# A helical minibinder against a Curtobacterium CdiI protein

The target is a CdiI immunity protein domain-containing protein from Curtobacterium, possibly represented here by a single domain.

Target sequence: MDFEALKARTPAISSILSGAFHQDWQDDWDSAEDVWRAAIDDAPSPQISQLDADSALLIEHLHTDADVLRFISVNASGFSPQLDAMREPRQWLRTLHARVQTRTDREGAL

The starting binder, 85 residues long: SEFEVLVLLVLQILKQLFRAIEKGELRAISLYEILEEKYAEMEAEAERRGDYNPDVLEAIELYEEAEKEYEEFLEAVRRGRGRRQ

The two are predicted to dock like this:
């Protein structure tokens, strides 16, 4: 799998992984949950469609725990599903996708 | 595979550990405890499989460096506490 290409095709989620979760992210945030809440649950309306498209594409292409970890690695992310979310990598990806869908549904209900 | 996931986890722990040591953060201690457990599992499984792929070899190299840097980190922590006591 070409993880660099997938990173380029998923700019919203990759920006969270590489930007918000930079190598010193613990200086800025008390927990990984706080980052995901700010970036997804509280995402501004203009960002929702890209977040939705990105999460769907990741679910479609990242089939295994190892695939998820390699995608995170290509983003040079400081986030670890196991260490920071206490979840297996694919389990974490499913929760991320569900989180984005919840935010998207809330937007559509308006 | 479960083995590939274990190797990638060891590499991620190593990355976080080096950064915590560089910053002098005490979370390096808990990270090192996790590392020792996961690295031992990885090394045992690599030997059982005869599978020393590039990721495993990188983890081994980084683990050896981490041991040296962690000892220095602990020495610095102990020296600060020892001088007051």
């Amino acid at each position: 799998m070409d993880f660099e290409a997938l990173k380029a095709r998923t700019p919203a989620i990759s920006s969270i992984l590489s930007g918000a979760f930079h190598q010193d992210w613990q200086d800025d945030w008390d927990s990984a949950e706080d980052v995901w809440r700010a970036a997804i649950d509280d995402a501004p309306s203009p960002q929702i469609s890209q977040l939705d498209a990105d999460s769907a594409l990741l679910i479609e292409h990242l089939h295994t725990d190892a695939d998820v970890l390699r995608f995170i690695s290509v983003n040079a992310s400081g986030f670890s599903p196991q260490l920071d979310a206490m979840r297996e990598p694919r389990q974490w990806l499913r929760t991320l996708h569900a989180r984005v869908q919840t935010r998207t549904d809330r937007e559509g209900a308006l | 595979s479960e083995f590939e996931v274990l190797v990638l986890l060891v590499l991620q722990i190593l990355k976080q550990l080096f950064r915590a040591i560089e910053k002098g953060e005490l979370r390096a201690i808990s990270l090192y405890e996790i590392l020792e457990e996961k690295y031992a599992e990885m090394e045992a499984e690599a030997e059982r499989r005869g599978d020393y792929n590039p990721d495993v070899l990188e983890a081994i190299e980084l683990y050896e460096e981490a041991e040296k840097e962690y000892e220095e980190f602990l020495e610095a922590v102990r020296r600060g506490r020892g001088r007051r006591q």

The site runs from the target's Asp65, Ala66, Leu69 and Arg70, through the stretch from Gly78 to Asp84, to an acidic patch around Asp24 and Asp27. The binder meets it mainly with its first helix. All structures and changes in binding described here are computed predictions, not measurements.

## Leu8Glu

The first candidate carries Leu8Glu, and its predicted binding is much weaker than that of the starting design. The binder's Leu8 rests against the target's Leu69 and Arg70, whereas glutamate keeps only Leu69. Among other shifts, the binder's Asp55 loses its salt bridge to that arginine. Placing a charge against a hydrocarbon surface is probably costly, and the edit is dropped.

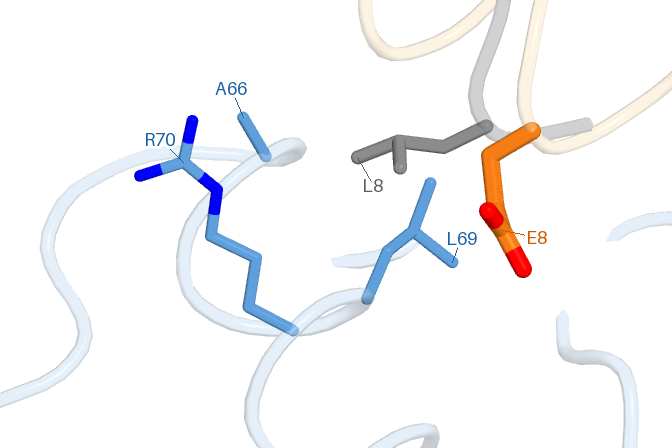
Leu8Glu beside the target's Ala66, Leu69 and Arg70, with the old side chain gray, the new one orange and target residues blue. Dashes in these pictures mark polar contacts in a single prediction; the discussion ignores those that don't recur across predictions.

## Glu25Ser

With Glu25Ser, predicted binding is stronger. The glutamate, in a binder loop, sits near the like charge of the target's Asp27. Serine makes no lasting contact, so the gain plausibly comes from relieving repulsion. Elsewhere, the binder's Arg27 reaches the target's Gln26, and its Ile13 leaves the target's Leu83. This candidate becomes the best design so far.

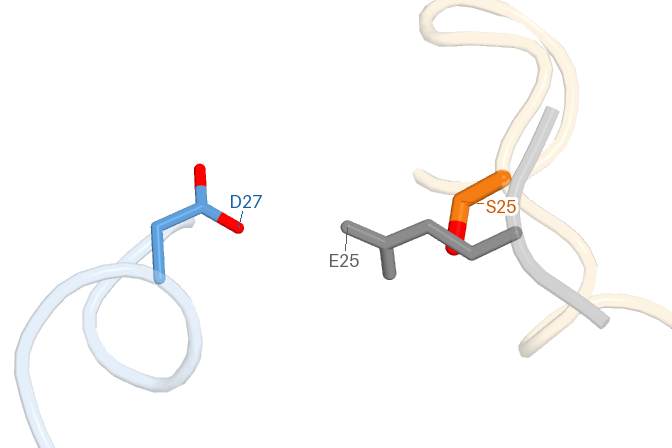
Glu25Ser and the target's Asp27.

## Leu9Glu

Leu9Glu makes predicted binding much weaker and is discarded. Both side chains touch the target's Gln82, so the contacts alone do not explain the loss. A carboxylate may be poorly hydrated this close to the target's Leu69 and Leu83.

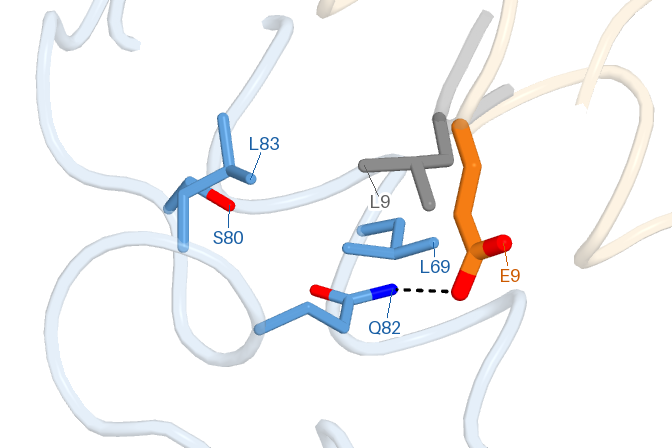
Leu9Glu with the target's Leu69, Ser80, Gln82 and Leu83.

## Val5Lys/Leu9Met

Predicted binding is weaker for Val5Lys/Leu9Met. Lysine forms salt bridges with the target's Asp65 and Glu88 but gives up valine's contact with Ala66, while methionine keeps leucine's contact with the target's Gln82. The binder's Glu2 also comes near the like-charged Asp65 of the target. Neither edit can be blamed separately, and neither is kept.

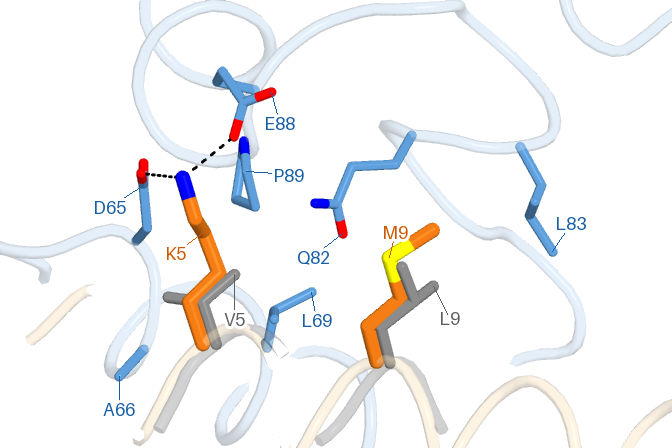
Val5Lys/Leu9Met near the target's Asp65, Ala66, Gln82, Leu83 and Glu88.

## Lys15Tyr

Lys15Tyr also weakens predicted binding and is left behind. The lysine only grazes the target's Ala76 and Ser77, and tyrosine finds no stable partner. The binder's Arg19 loses contact with the target's Gln23. That shift, or the removal of positive charge near an acidic surface, may account for the result.

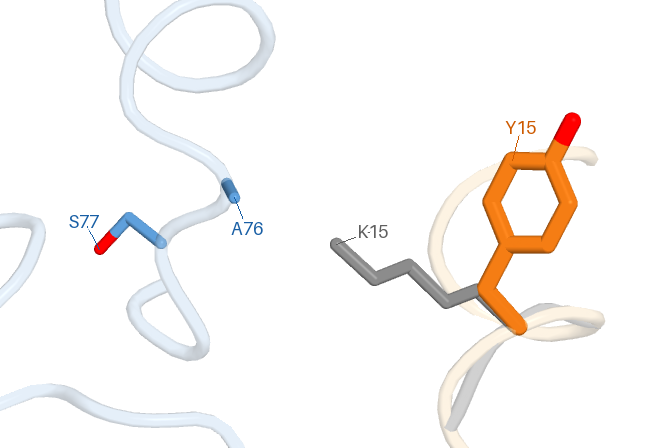
Lys15Tyr beside the target's Ala76 and Ser77.

## Arg19Glu/Lys23Tyr

The candidate with Arg19Glu/Lys23Tyr has much weaker predicted binding. Before the edits, both binder residues form salt bridges with the target's Asp24, and the lysine also pairs with Asp27. Afterward both lie against the target's Gln23, with tyrosine making a hydrogen bond to it. This seems a poor exchange for the lost charge pairing, and the pair is rejected.

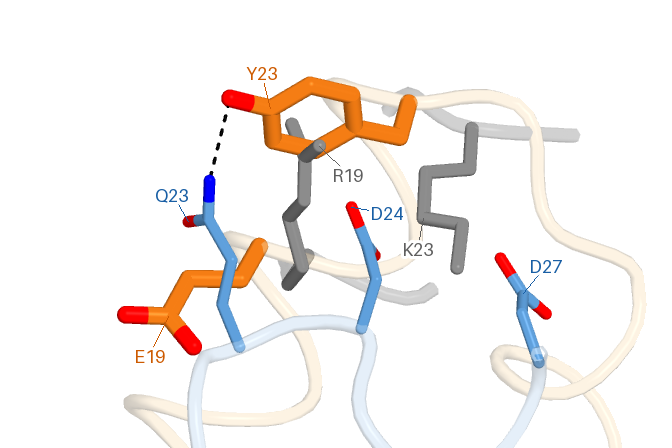
Arg19Glu/Lys23Tyr facing the target's Gln23, Asp24 and Asp27.

## Arg19Tyr

Arg19Tyr alone gives weaker predicted binding. Tyrosine touches the target's Gln23 and Asp24 and hydrogen-bonds to the latter, but the salt bridge is gone, and the binder's Lys23 sits less closely against that aspartate. A neutral donor apparently serves less well than a cation here, so arginine stays.

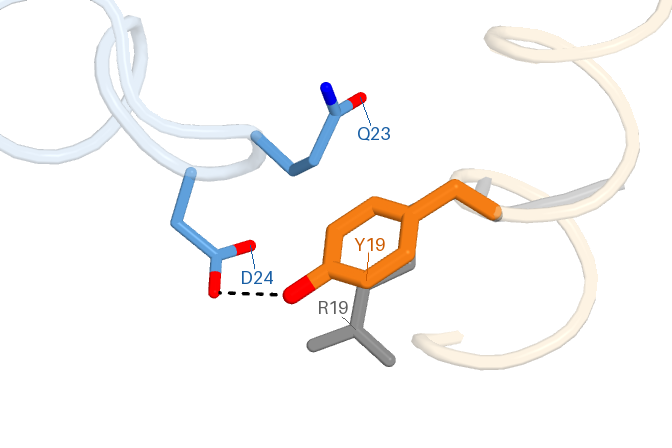
Arg19Tyr with the target's Gln23 and Asp24.

## Leu8Met

With Leu8Met, predicted binding is weaker. In the best design so far, leucine touches the target's Ala66, Leu69 and Arg70, and methionine misses Ala66. Gains elsewhere, including a salt bridge from the binder's Arg27 to the target's Asp84, do not compensate. Leucine is retained, and its branched shape seems to matter along with its hydrophobicity.

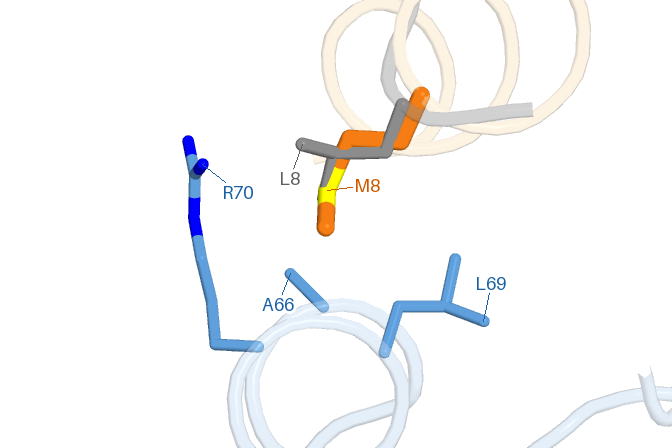
Leu8Met against the target's Ala66, Leu69 and Arg70.

## Glu4Thr

Glu4Thr weakens predicted binding and is set aside. The glutamate lies against the target's Ala66 and forms a salt bridge with Arg70. Short, neutral threonine merely brushes both, which suggests that this position needs reach, negative charge or both.

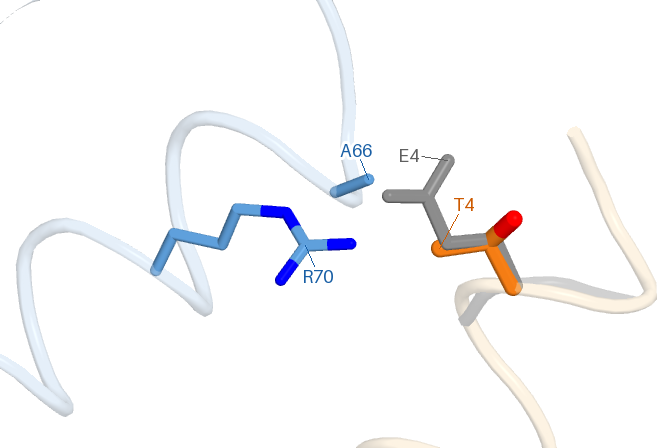
Glu4Thr beside the target's Ala66 and Arg70.

## Glu4Arg

For Glu4Arg, predicted binding is much weaker. The complex can no longer be modelled with confidence, so the new contacts are unknown. Replacing the partner of the target's Arg70 with another arginine would be expected to turn attraction into repulsion. Glutamate stays.

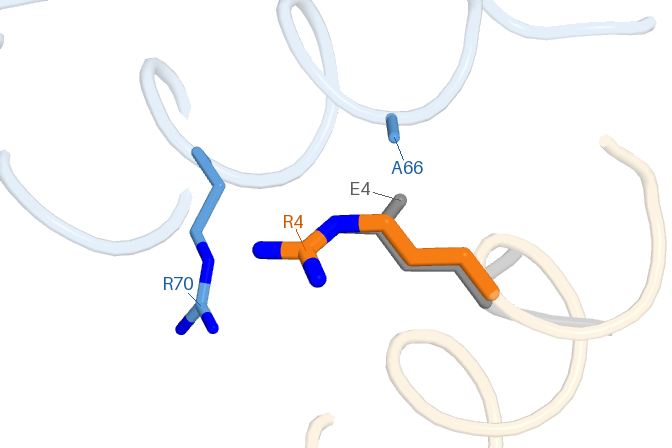
Glu4Arg with the target's Ala66 and Arg70.

## Leu9Asn/Arg27Val

Leu9Asn/Arg27Val leaves predicted binding much weaker and is dropped. Originally the leucine touches the target's Gln82, and the arginine, in the binder's second helix, hydrogen-bonds to the target's Gln26. No reliable arrangement emerges for the edited complex, and the loss cannot be divided between the edits.

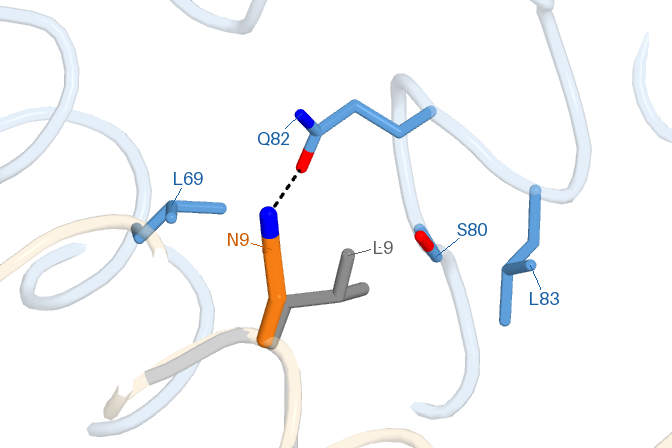
Leu9Asn near the target's Leu69, Ser80, Gln82 and Leu83.

## Glu4Leu/Arg19Tyr

Predicted binding is weaker with Glu4Leu/Arg19Tyr, and neither edit is carried forward. Leucine keeps the contact with the target's Ala66 but cannot form a salt bridge with Arg70. Tyrosine again trades a salt bridge to the target's Asp24 for a hydrogen bond. Because Arg19Tyr is unfavorable alone, the leucine's share is uncertain.

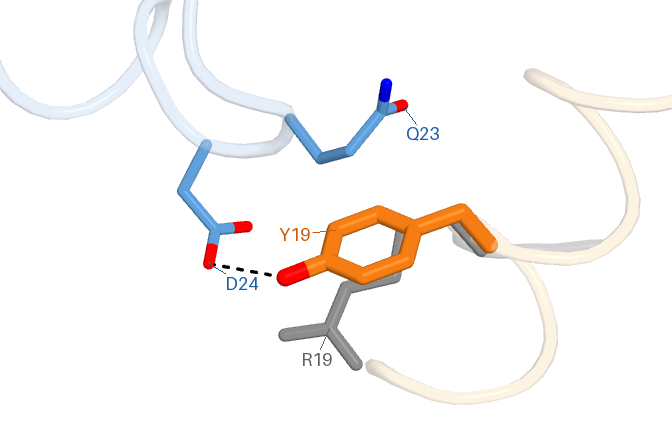
Arg19Tyr beside the target's Gln23 and Asp24.

## Leu9His

Leu9His leaves predicted binding essentially unchanged. Histidine preserves the contact with the target's Gln82 and adds Leu83. The position evidently tolerates some polarity, perhaps because a largely uncharged ring can cover this surface as glutamate cannot. With no clear gain, leucine remains.

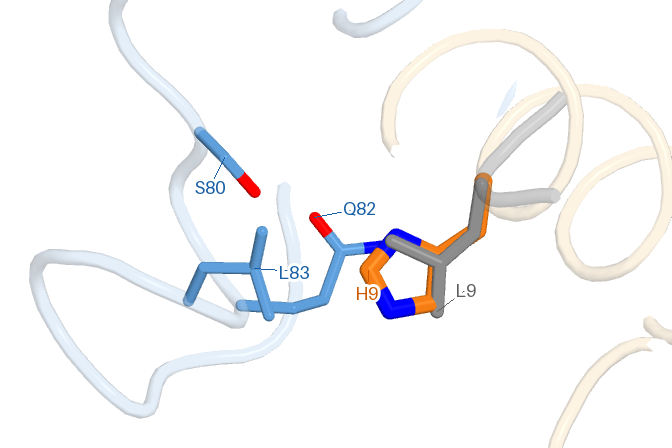
Leu9His with the target's Ser80, Gln82 and Leu83.

## Lys23Asp

Lys23Asp makes predicted binding much weaker. Salt bridges to the target's Asp24 and Asp27 give way to a negative charge beside Asp24, and the binder's Arg19 loses its own bridge to that residue. One charge reversal thus appears to undo the surrounding network. The edit is rejected.

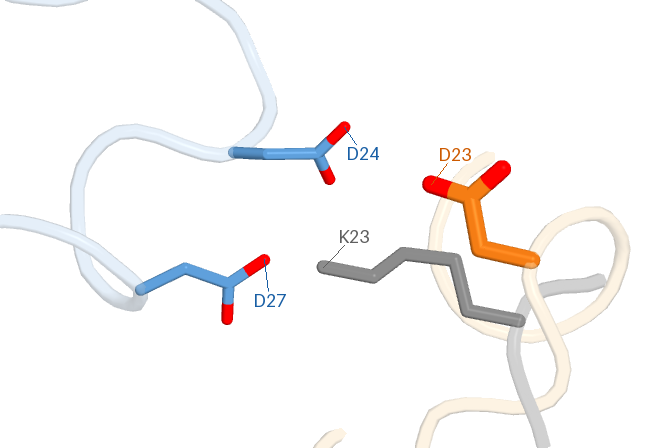
Lys23Asp facing the target's Asp24 and Asp27.

## Val7Thr/Leu57Lys

With Val7Thr/Leu57Lys, predicted binding is stronger. These positions, in the binder's first and third helices, have no persistent target contact before or after, so the interface offers no explanation. More polar side chains might suit the binder's own surface, or the added positive charge might help at a distance. Both edits pass together into the best design so far.

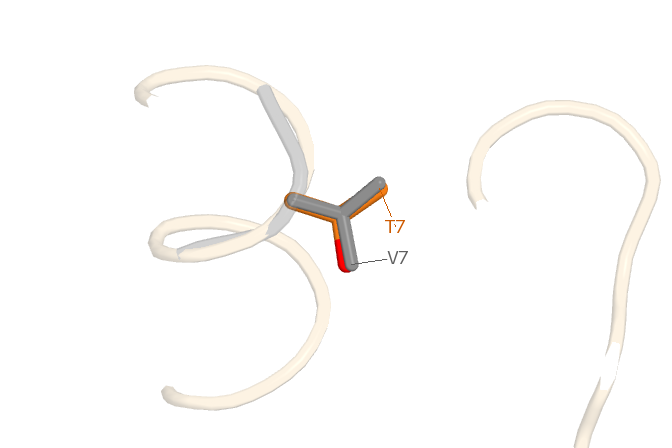
Val7Thr, with no target residue close enough to be drawn.

## Gln12Asn/Arg27Glu

Predicted binding is much weaker for Gln12Asn/Arg27Glu. The glutamine hydrogen-bonds to the target's Ser80 and the backbone of Phe79, while asparagine, one methylene shorter, only skims Ser80 and Leu83. Glutamate loses the arginine's hydrogen bond to the target's Gln26 and finds no replacement. Either loss could dominate, and both edits are discarded.

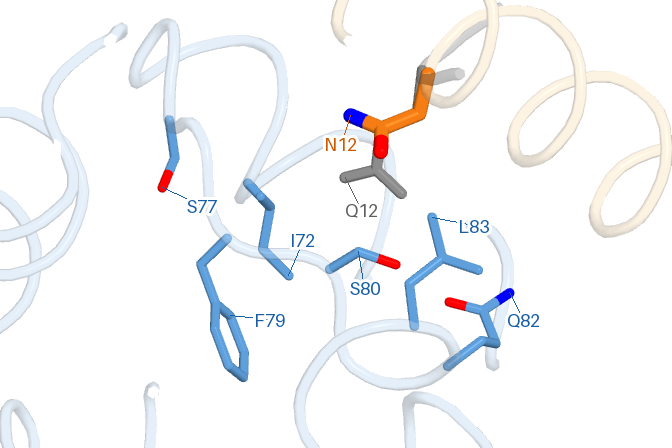
Gln12Asn near the target's Phe79, Ser80, Gln82 and Leu83.

## Glu61Ala

Glu61Ala has about the same predicted binding as the best design so far and is not adopted. Neither side chain at this position in the binder's third helix engages the target, which fits the neutral result.

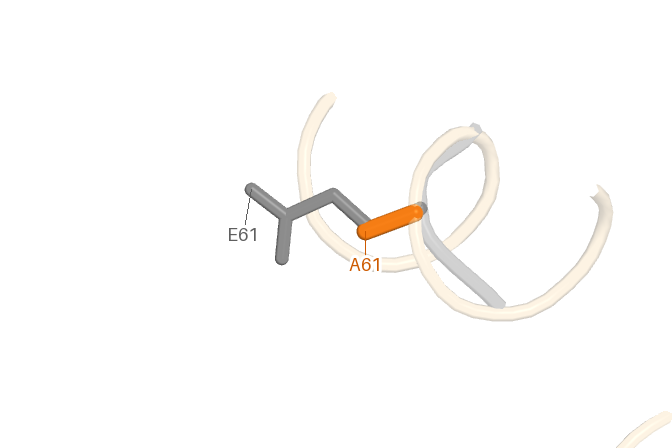
Glu61Ala, with no target residue near enough to be shown.

## Gln16Lys

Gln16Lys strengthens predicted binding and is kept. Glutamine makes only glancing contact with the target's Gly78, Ser80 and Leu83. Lysine hydrogen-bonds to the Gly78 backbone, lies along Leu83 and forms a salt bridge with Asp84, so both its hydrocarbon stem and its charged tip appear useful. The binder's Leu9 also reaches the target's Leu83, although Gln12 and Arg27 of the binder lose their hydrogen bonds to the target's Phe79 and Gln26, respectively.

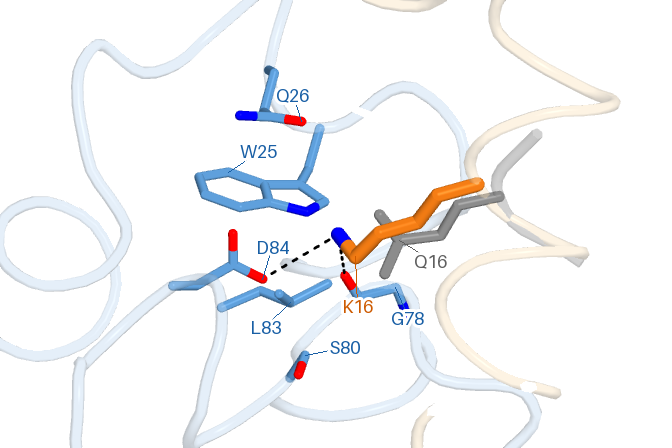
Gln16Lys among the target's Gly78, Ser80, Leu83 and Asp84.

## The resulting design

The best design overall carries Val7Thr/Gln16Lys/Glu25Ser/Leu57Lys. Its predicted binding is much stronger than that of the starting design, and its interface is modelled with confidence.

Final sequence: SEFEVLTLLVLQILKKLFRAIEKGSLRAISLYEILEEKYAEMEAEAERRGDYNPDVKEAIELYEEAEKEYEEFLEAVRRGRGRRQ

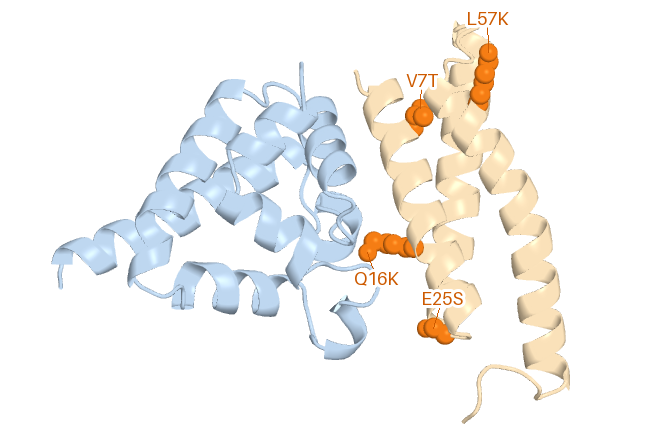
The final complex, with the target pale blue, the binder pale orange and side chains that differ from the start as orange spheres.

## What this target wants from a binder

The predictions favor a helix whose charges follow those of the site. At one end, they favor glutamate at binder position 4 to pair with the target's Arg70, and leucine at position 8 against the target's Ala66, Leu69 and Arg70. The binder's Val5 and Asp55 add contacts here, though neither is tested alone.

In the middle, binder position 9 accepts leucine or histidine against the target's Gln82 and Leu83, and lysine is favored at position 16, where it reaches the target's Gly78, Leu83 and Asp84. The binder's Gln12 and Arg27 meet the target's Ser80 and Gln26, but their value is inferred only from paired edits. Toward the target's Asp24 and Asp27, the predictions favor arginine at binder position 19, lysine at 23 and neutral serine at 25.

They disfavor glutamate at binder positions 8 and 9, methionine at 8, threonine or arginine at 4, tyrosine at 15 or 19, and negative charge facing the target's acidic patch.